# Tuning an antibody against the OCT domain of Obg

This site on the OCT domain of the Clostridioides difficile GTPase Obg poses a mixed chemical problem. An acidic loop leads into a helix bearing both polar and greasy side chains, beside a strand where glutamates alternate with hydrophobic residues. A binder has to cover nonpolar surface while leaving the charged groups either hydrated or paired.

Target sequence: YRPELDIGTEEELSIDIEDGVYVVTGKALRRIMYSVNFDDMESLQYFQKAMESQGVFDRLREMGIEDGDVVKIYELEFEFYN

Starting antibody Fv: VH: QVQLQESGPGLVKPSETLSLTCTVSGFFSITNWLHWVRQAPGKGLEWLGVINIRGTTYYNTPFTSRLTISVDTSKNQFSLKLSSVTAADTAVYYCARIDGFFIVHWGQGTLVTVSS VL: EIVLTQSPDFQSVTPKEKVTITCRASQSVKDFLHWYQQKPDQSPKLLIKHASTLQSGIPSRFSGSGSGTDFTLTINSLEAEDAATYYCQQTKNNLVTFGQGTKLEIK

Backbone model:
């Protein structure tokens, strides 16, 4: 454990735009995504809730994302809709 | 924008197989689930089943012996086949994208009438 | 199978009044309960997802509450365009179900 002036810098959510795609990274989010069962509807809904609780959608909106824009979270790609 | 369009014959004879296609425009990924829902005239919504891009399917229990849902990912096309139809299968048939992120898009629906 | 039972089946209401529709699940669906509005000859439209989250573009007079087995859709000040049939839907398990529907008519 290492207390820092900005405790979120090592494990915090990061979003960049690369070639028009919103690229999301973060250690906690990565762990959550790799635990998801993509063949189970309940599991996917918990993943959506986890992204919401991490502030992913709010950060994307602050960056100006619009309906139909592509989001990439490691190997996962999907379209954003409000 | 995601658009879903159902297509297929509007009239099917009793005992034959009802066959519909849903064409999805737009991005499609492992988080997307394609549902089939129908609505008989004047009645409520009836869920038939769902499929994801990997071909994993779940069917409403009364339909497990008659219903097949499939996907052709190269064409973004989803198919529904319902065998041995009767007049009770007359309904408006919808395809809908209702995924695990709970992003929801419905097609316009297509009326299928089962009649001789 | 998780059965969803809505109440009432029909309601005739005056504009500006508060409307409450309930949905009861035969077993817990946690918050994986959603509300749709369907007008004649139209596809259903999502209003509320995960019990209480208002879908983007839906007027704030719509709200949802509840968890587990008992859920409520509320329209705080009914508008004429709210005349429609309303359905609850659960996605708790992979065998999705809808409620039987509640039809709202305007007096």
């Amino acid at each position: 454990y290492r207390p820092e002036l900005d405790i979120g810098t090592e494990e915090e959510l990061s979003i960049d735009i690369e070639d028009g795609v919103y690229v999301v990274t973060g250690k906690a989010l990565r762990r959550i995504m790799y635990s998801v069962n993509f063949d189970d509807m309940e599991s996917l809904q918990y993943f959506q809730k986890a992204m919401e609780s991490q502030g992913v959608f709010d950060r994307l909106r602050e960056m100006g994302i619009e309906d139909g824009d592509v989001v990439k979270i490691y190997e996962l790609e999907f379209e954003f809709y409000n | 924008q995601v658009q879903l369009q159902e297509s297929g014959p509007g009239l099917v004879k009793p005992s034959e197989t009802l066959s519909l296609t849903c064409t999805v425009s737009g991005f499609f990924s492992i988080t997307n689930w394609l549902h089939w829902v129908r609505q008989a005239p004047g009645k409520g919504l009836e869920w038939l089943g769902v499929i994801n891009i990997r071909g994993t399917t779940y069917y409403n229990t009364p339909f497990t012996s008659r219903l097949t849902i499939s996907v052709d990912t190269s064409k973004n096309q989803f198919s529904l086949k319902l065998s041995s139809v009767t007049a009770a299968d007359t309904a408006v048939y919808y395809c809908a994208r209702i995924d695990g992120f709970f992003i929801v898009h419905w097609g316009q629906g297509t009326l299928v009438t089962v009649s001789s | 199978e998780i059965v969803l039972t809505q109440s009432p089946d029909f309601q005739s209401v005056t504009p500006k009044e508060k409307v409450t529709i309930t949905c009861r699940a035969s077993q817990s669906v946690k918050d994986f309960l959603h509300w749709y509005q369907q007008k004649p000859d139209q596809s259903p439209k999502l209003l509320i997802k995960h019990a209480s989250t208002l879908q983007s573009g839906i007027p704030s007079r719509f709200s949802g509450s509840g968890s587990g087995t008992d859920f409520t859709l509320t329209i705080n000040s009914l508008e004429a365009e709210d005349a429609a049939t309303y359905y609850c839907q659960q996605t708790k398990n992979n065998l999705v179900t809808f409620g039987q529907g509640t039809k709202l008519e305007i007096k």

All structures and changes in binding described here are computed predictions, with nothing measured at the bench. Numbering runs sequentially along each chain, without an antibody scheme. Antibody residues are labelled heavy or light, and all other numbered residues belong to the target. Each mutant is built on and compared with the template, the best design so far.

## 1. Heavy G100V / light N93G

Heavy Gly100 only grazes the target's Leu44, Gln45 and Gln48, and light Asn93 brushes Met41. Under G100V/N93G, predicted affinity hardly moves, and the template stays. The valine rests against Gln48 and Phe78, but contacts lost elsewhere with Phe38, Glu79 and Tyr81 may offset that gain.

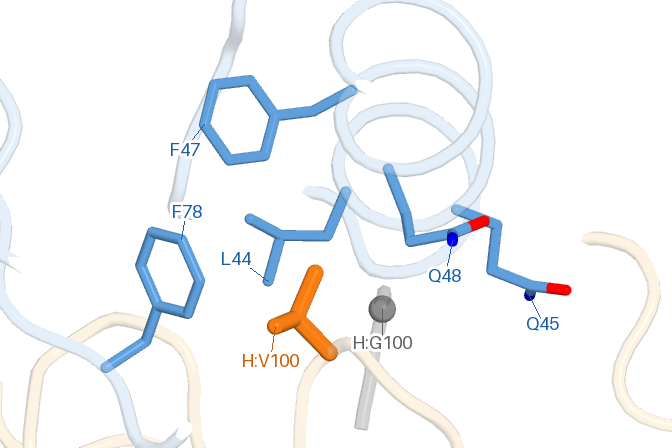
Heavy G100V, with the old residue gray, the new one orange, and target Leu44, Gln45, Phe47, Gln48 and Phe78 blue. These views use one predicted model apiece and draw its polar contacts as dashes; the description keeps to bonds found in a majority of the models.

## 2. Light H50E/K92N

Light His50 hydrogen-bonds to Gln45 and lies against Lys49, while light Lys92 forms a salt bridge with Glu42. After H50E/K92N, modelled affinity holds, and neither mutation is kept. The glutamate pairs with Lys49 and bonds to Gln48, but sits near the like-charged Glu52, and the Glu42 bridge disappears. These effects may cancel.

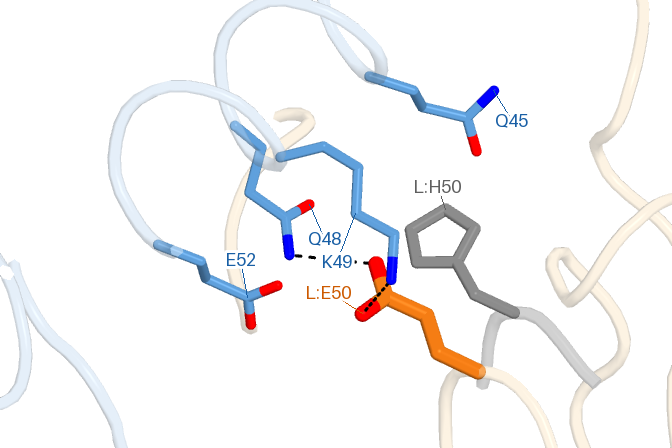
Light H50E beside target Gln45, Gln48, Lys49 and Glu52.

## 3. Heavy T31V / light K30S

Heavy Thr31 touches Phe38 and Leu76, and light Lys30 pairs with Glu42 and bonds to Tyr46. With T31V/K30S, the binder is predicted to bind slightly more tightly, and this mutant becomes the template.

Valine replaces threonine's hydroxyl with a methyl and additionally reaches Leu44 and Phe78, while the serine makes no steady contact. A better match to this hydrophobic patch is a plausible cause, although the two mutations are not separated.

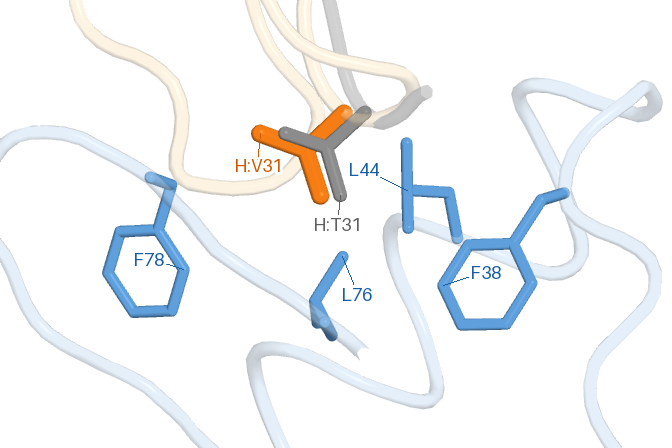
Heavy T31V among target Phe38, Leu44, Leu76 and Phe78.

## 4. Heavy W33F/T56Q / light T91L

Heavy Trp33 covers Asp39 and Met41, heavy Thr56 hydrogen-bonds to Asp39, and light Thr91 bonds to Gln45 through both side chain and backbone. Under W33F/T56Q/T91L, predicted affinity moves sharply downward, so the template stands.

Phenylalanine and leucine both find packing partners, but the glutamine scarcely reaches Asp39 and the leucine keeps only the backbone bond to Gln45. Losing two hydroxyl bonds may cost more than the packing repays. Heavy Phe27 also loses packing along the target's strand.

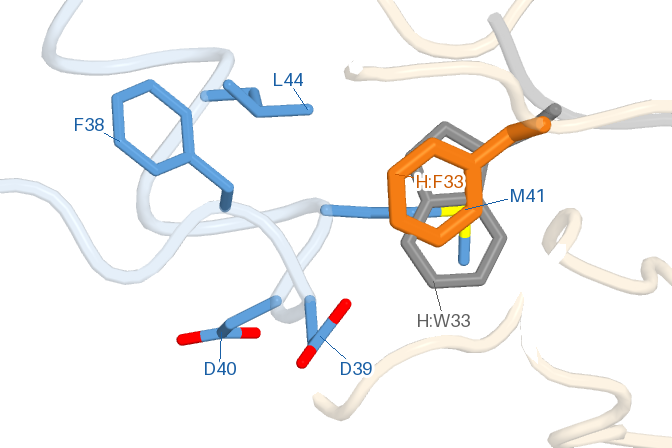
Heavy W33F with target Phe38, Asp39, Asp40, Met41 and Leu44.

## 5. Heavy S29M / light F32W

Heavy Ser29 bonds to the Glu77 backbone, and light Phe32 lies across Gln45, Tyr46 and Lys49. As a result of S29M/F32W, computed affinity decreases, and the mutant is dropped. Methionine trades the bond for packing against Glu77 and Phe78. Tryptophan leaves Tyr46 and bonds to Gln45, which loses its bond to the light Thr91 side chain. The larger ring may disturb the fit along the helix.

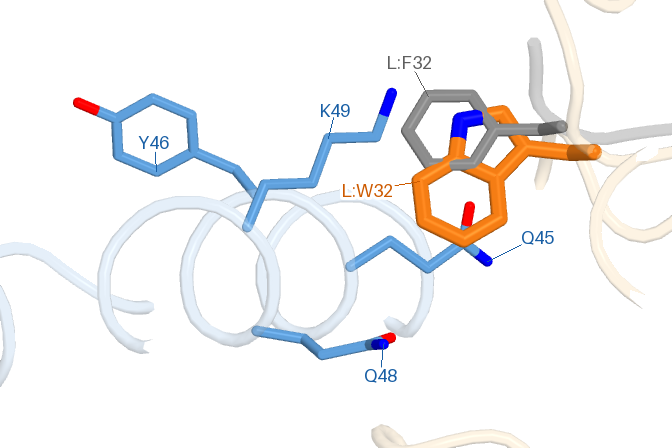
Light F32W beside target Gln45, Tyr46, Gln48 and Lys49.

## 6. Heavy G100V/I103T / light N93G

Heavy Gly100 and light Asn93 skim the helix, while heavy Ile103 rests on Tyr81. With G100V/I103T/N93G, the binder is expected to bind more tightly, and all three mutations enter the template.

The valine meets Phe47 and Phe78, the threonine bonds to the backbones of Tyr81 and Asn82, and the glycine remains marginal. Because the other two mutations made little difference in mutant 1, I103T is the likely contributor, perhaps because something smaller than isoleucine fits better here. The template has changed since then, so that comparison is imperfect.

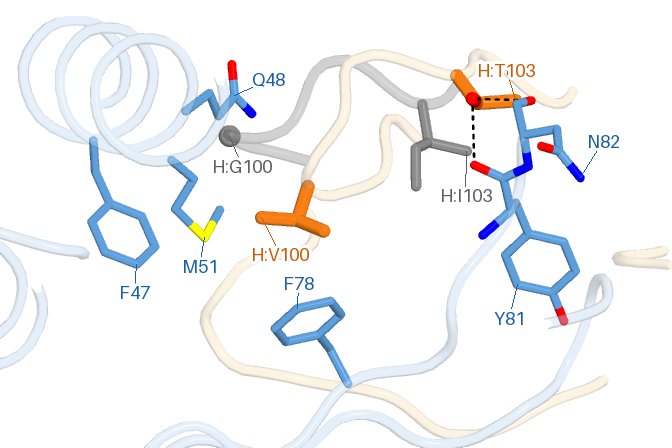
Heavy G100V/I103T, with the old binder laid onto the new pose, near target Phe47, Gln48, Phe78, Tyr81 and Asn82.

## 7. Heavy F27K/N52K / light H50N

Heavy Phe27 lies along Glu77, Phe78 and Glu79, heavy Asn52 bonds to Asp39, and light His50 now only grazes the helix. Under F27K/N52K/H50N, modelled affinity stays about level, and the template is retained. Heavy Lys27 keeps the backbone bond to Glu79, heavy Lys52 bonds to the Phe38 backbone, and light Asn50 touches Lys49. Neither new lysine forms a salt bridge, which may explain why adding positive charge near acids brings no gain.

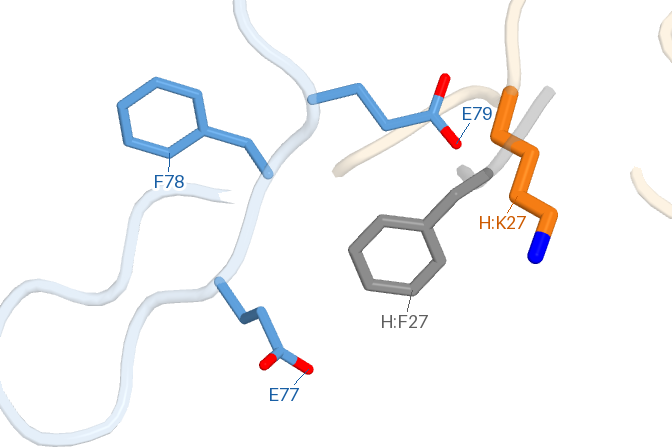
Heavy F27K alongside target Glu77, Phe78 and Glu79.

## 8. Heavy V100G/T103V

Heavy Val100 contacts Phe47 and Phe78, and heavy Thr103 bonds to the backbones of Tyr81 and Asn82. After V100G/T103V, predicted affinity holds, leaving the template unchanged. Glycine gives up the aromatic contacts, and heavy Val103 simply leans on Tyr81. This suggests that the threonine's hydrogen bonds are dispensable and that its size may matter more.

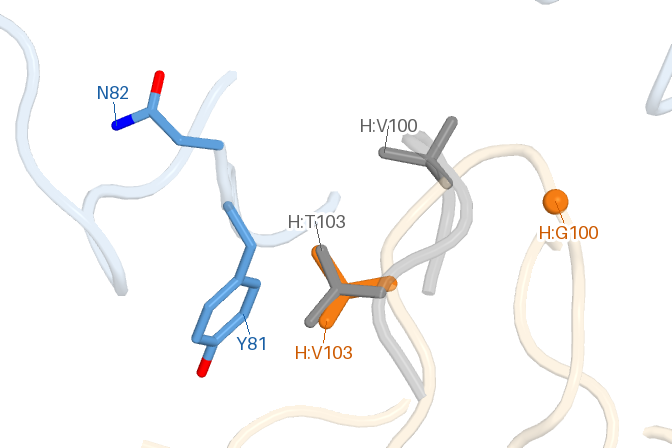
Heavy V100G/T103V, with the old binder laid onto the new pose, near target Tyr81 and Asn82.

## 9. Heavy F28L/N32D

Neither heavy Phe28 nor heavy Asn32, both in CDR-H1, steadily touches the target. With F28L/N32D, the binder is predicted to bind more tightly, and this mutant becomes the template.

The new residues make no steady contact either, so direct interactions cannot explain the gain. Elsewhere, heavy Phe101 reaches Val56, heavy Phe102 meets Gln48 and heavy Gln1 bonds to Asp67, while contacts with Glu77 lapse. The mutations may act by changing how the loops sit.

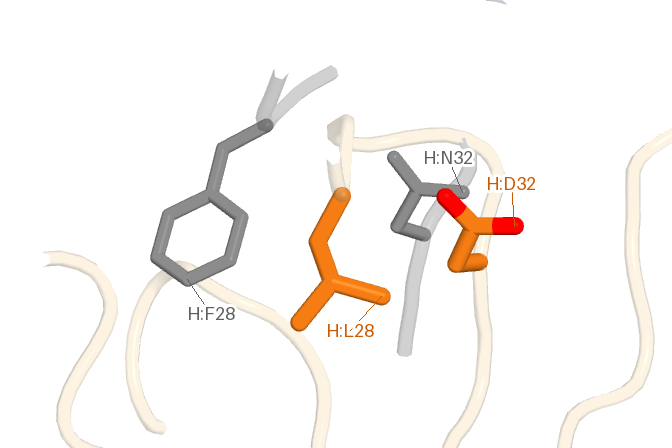
Heavy F28L/N32D, with no target residue close enough to draw.

## 10. Heavy L34Y / light L95Q

Heavy Leu34 and light Leu95 also lack steady target contacts. Under L34Y/L95Q, computed affinity barely shifts, and neither mutation is kept. Both replacements stay off the target, which probably explains why they are tolerated.

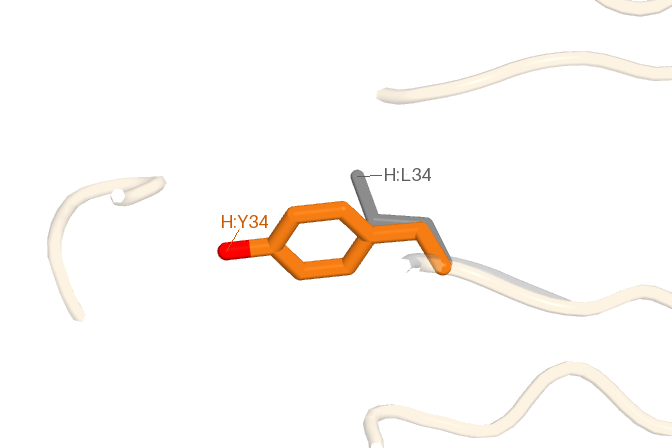
Heavy L34Y, with no target residue within drawing range.

## 11. Heavy Y58H/V100E / light N94Y

Heavy Tyr58 bonds to the Asp39 backbone, heavy Val100 touches Phe47 and Phe78, and light Asn94 bonds to Asp40 and the Met41 backbone. As a result of Y58H/V100E/N94Y, predicted affinity decreases steeply, and the template stays.

The histidine rests on Met41 and the new tyrosine bonds to Asp40, but both bonds to the target's backbone are gone. The glutamate sits against Leu44, Phe47 and Gln48 with no countercharge. Burying that acid and losing those bonds could each be costly.

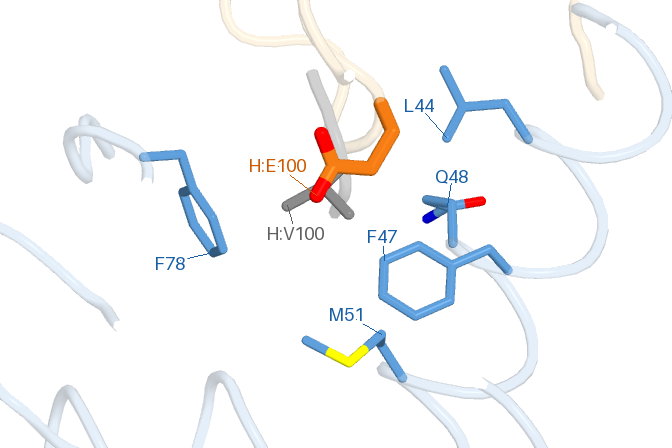
Heavy V100E among target Leu44, Phe47, Gln48, Met51 and Phe78.

## 12. Heavy N52Y/H105M

Heavy Asn52 bonds to Asp39, and heavy His105 to the Asn82 backbone. With N52Y/H105M, the modelled binder appears to bind about as tightly, so the template stands. Tyrosine covers Phe38 and Asp39 and bonds to the Met41 backbone, while methionine settles against Tyr81. The new contacts seem to be worth roughly as much as the old.

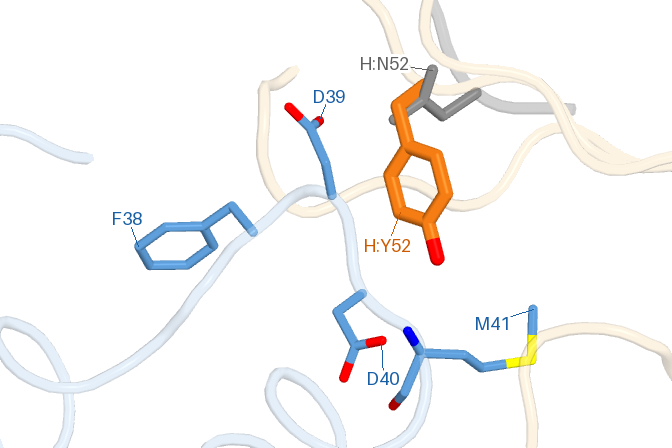
Heavy N52Y beside target Phe38, Asp39, Asp40 and Met41.

## 13. Heavy V31M/F102T

Heavy Val31 nestles among Phe38, Leu76 and Phe78, and heavy Phe102 lies against Gln48. Under V31M/F102T, predicted affinity moves far downward, and the mutant is discarded.

Methionine leaves Leu76 and extends to Leu44 and Phe47, while heavy Val100 loses its own contact with Phe47. Threonine still touches Gln48. The longer methionine may crowd the patch, or CDR-H3 may need the aromatic ring for support.

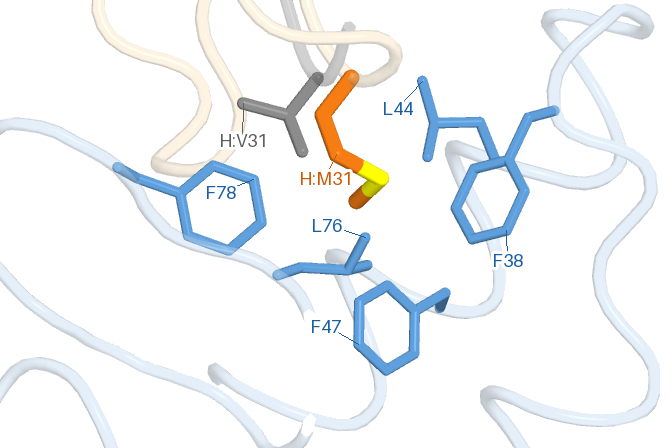
Heavy V31M among target Phe38, Leu44, Phe47, Leu76 and Phe78.

## 14. Heavy F102L / light K92G

Heavy Phe102 touches Gln48, and light Lys92 pairs with Glu42. As a result of F102L/K92G, computed affinity decreases greatly, and the template is retained. Leucine makes no steady contact, and glycine loses the salt bridge. Mutant 2 tolerated losing that bridge, so the missing ring or glycine's added flexibility in CDR-L3 is the likelier cause.

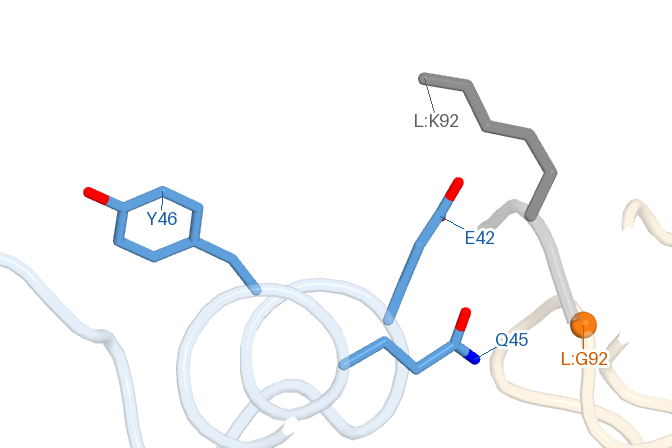
Light K92G near target Glu42, Gln45 and Tyr46.

## 15. Heavy N52Y/H105V / light N94K

All three original residues make hydrogen bonds: heavy Asn52 to Asp39, heavy His105 to Asn82, and light Asn94 to Asp40 and Met41. With N52Y/H105V/N94K, the binder is expected to bind much less tightly, and nothing is carried forward.

The tyrosine sits much as in mutant 12, which directs suspicion to the other mutations. Valine loses touch with the target. Lysine gains a salt bridge to Asp40, but that may be a poor substitute for asparagine's two bonds.

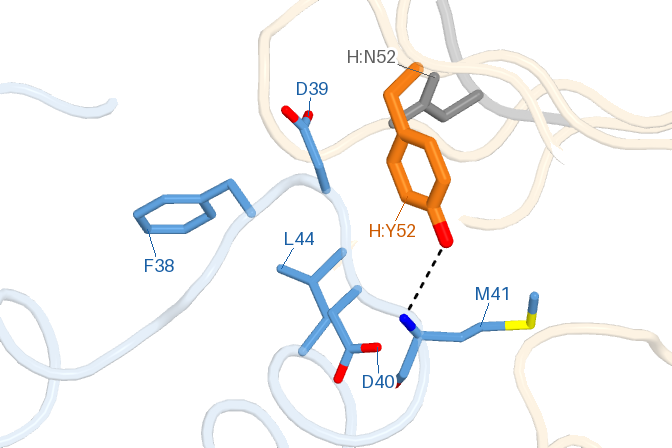
Heavy N52Y with target Phe38, Asp39, Asp40, Met41 and Leu44.

## 16. Heavy I30L / light N94F

Heavy Ile30 contacts Phe38, and light Asn94 bonds to Asp40 and the Met41 backbone. Under I30L/N94F, modelled affinity moves downward, and the template stays. Leucine still touches Phe38, but phenylalanine makes neither bond, and the pose shifts. Every mutant replacing light Asn94 has fared worse, suggesting that its small amide matters, though none changes it alone.

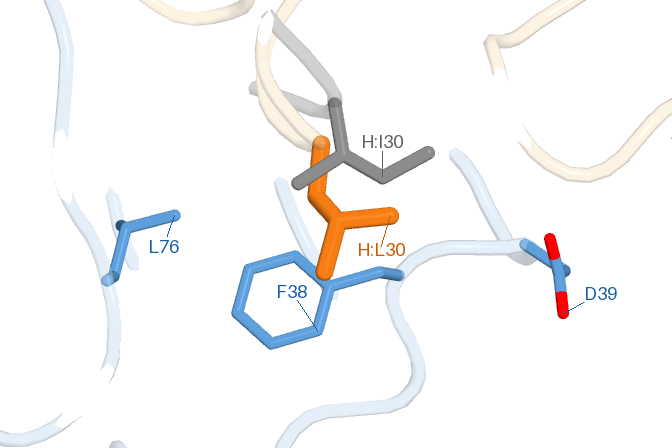
Heavy I30L near target Phe38, Asp39 and Leu76.

## 17. Heavy I30P/I98V / light S30K

Heavy Ile30 rests on Phe38, heavy Ile98 grazes Gln48, and light Ser30 has no steady partner. After I30P/I98V/S30K, predicted affinity holds, and the template is unchanged. Proline leaves Phe38, valine still only brushes Gln48, and lysine restores the links to Glu42 and Tyr46. The changes may balance, or each may matter little.

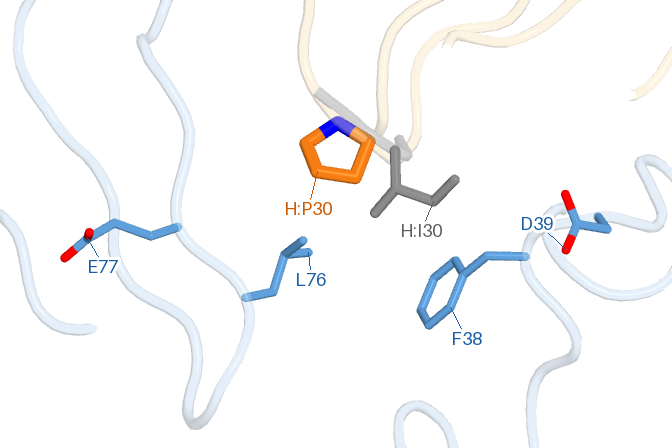
Heavy I30P near target Phe38, Asp39, Leu76 and Glu77.

## What this target wants from a binder

The best design is mutant 9, carrying heavy F28L/T31V/N32D/G100V/I103T and light K30S/N93G. It is predicted to bind far better than the starting antibody, with a confidently modelled interface.

Final sequence: VH: QVQLQESGPGLVKPSETLSLTCTVSGFLSIVDWLHWVRQAPGKGLEWLGVINIRGTTYYNTPFTSRLTISVDTSKNQFSLKLSSVTAADTAVYYCARIDVFFTVHWGQGTLVTVSS VL: EIVLTQSPDFQSVTPKEKVTITCRASQSVSDFLHWYQQKPDQSPKLLIKHASTLQSGIPSRFSGSGSGTDFTLTINSLEAEDAATYYCQQTKGNLVTFGQGTKLEIK

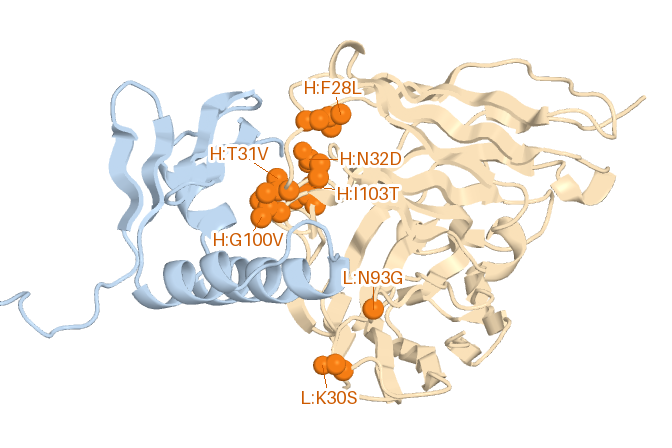
The final complex, with the target pale blue, the binder pale orange and side chains that differ from the start as orange spheres.

The predictions favor nonpolar side chains over the hydrophobic patch. Compact heavy Val31 meets Phe38, Leu76 and Phe78, while heavy Phe101, never varied, spans Met51, Val56, Phe57, Phe78 and Phe80. Along the helix they favor phenylalanine at heavy 102 and light 32.

The polar surface appears to prefer well-placed hydrogen bonds: heavy Thr56 and heavy Tyr58 to Asp39, light Asn94 to Asp40 and Met41, and light Thr91 to Gln45. The models also favor threonine or valine at heavy 103, and the pair of heavy Leu28 and heavy Asp32 despite their lack of direct contact.

Since the mutations come in groups, the warnings are inferences. The predictions argue against placing an acid at heavy 100, lengthening heavy 31, removing the ring at heavy 102, or trading the short polar side chains at heavy 56, light 91 and light 94 for bulkier ones.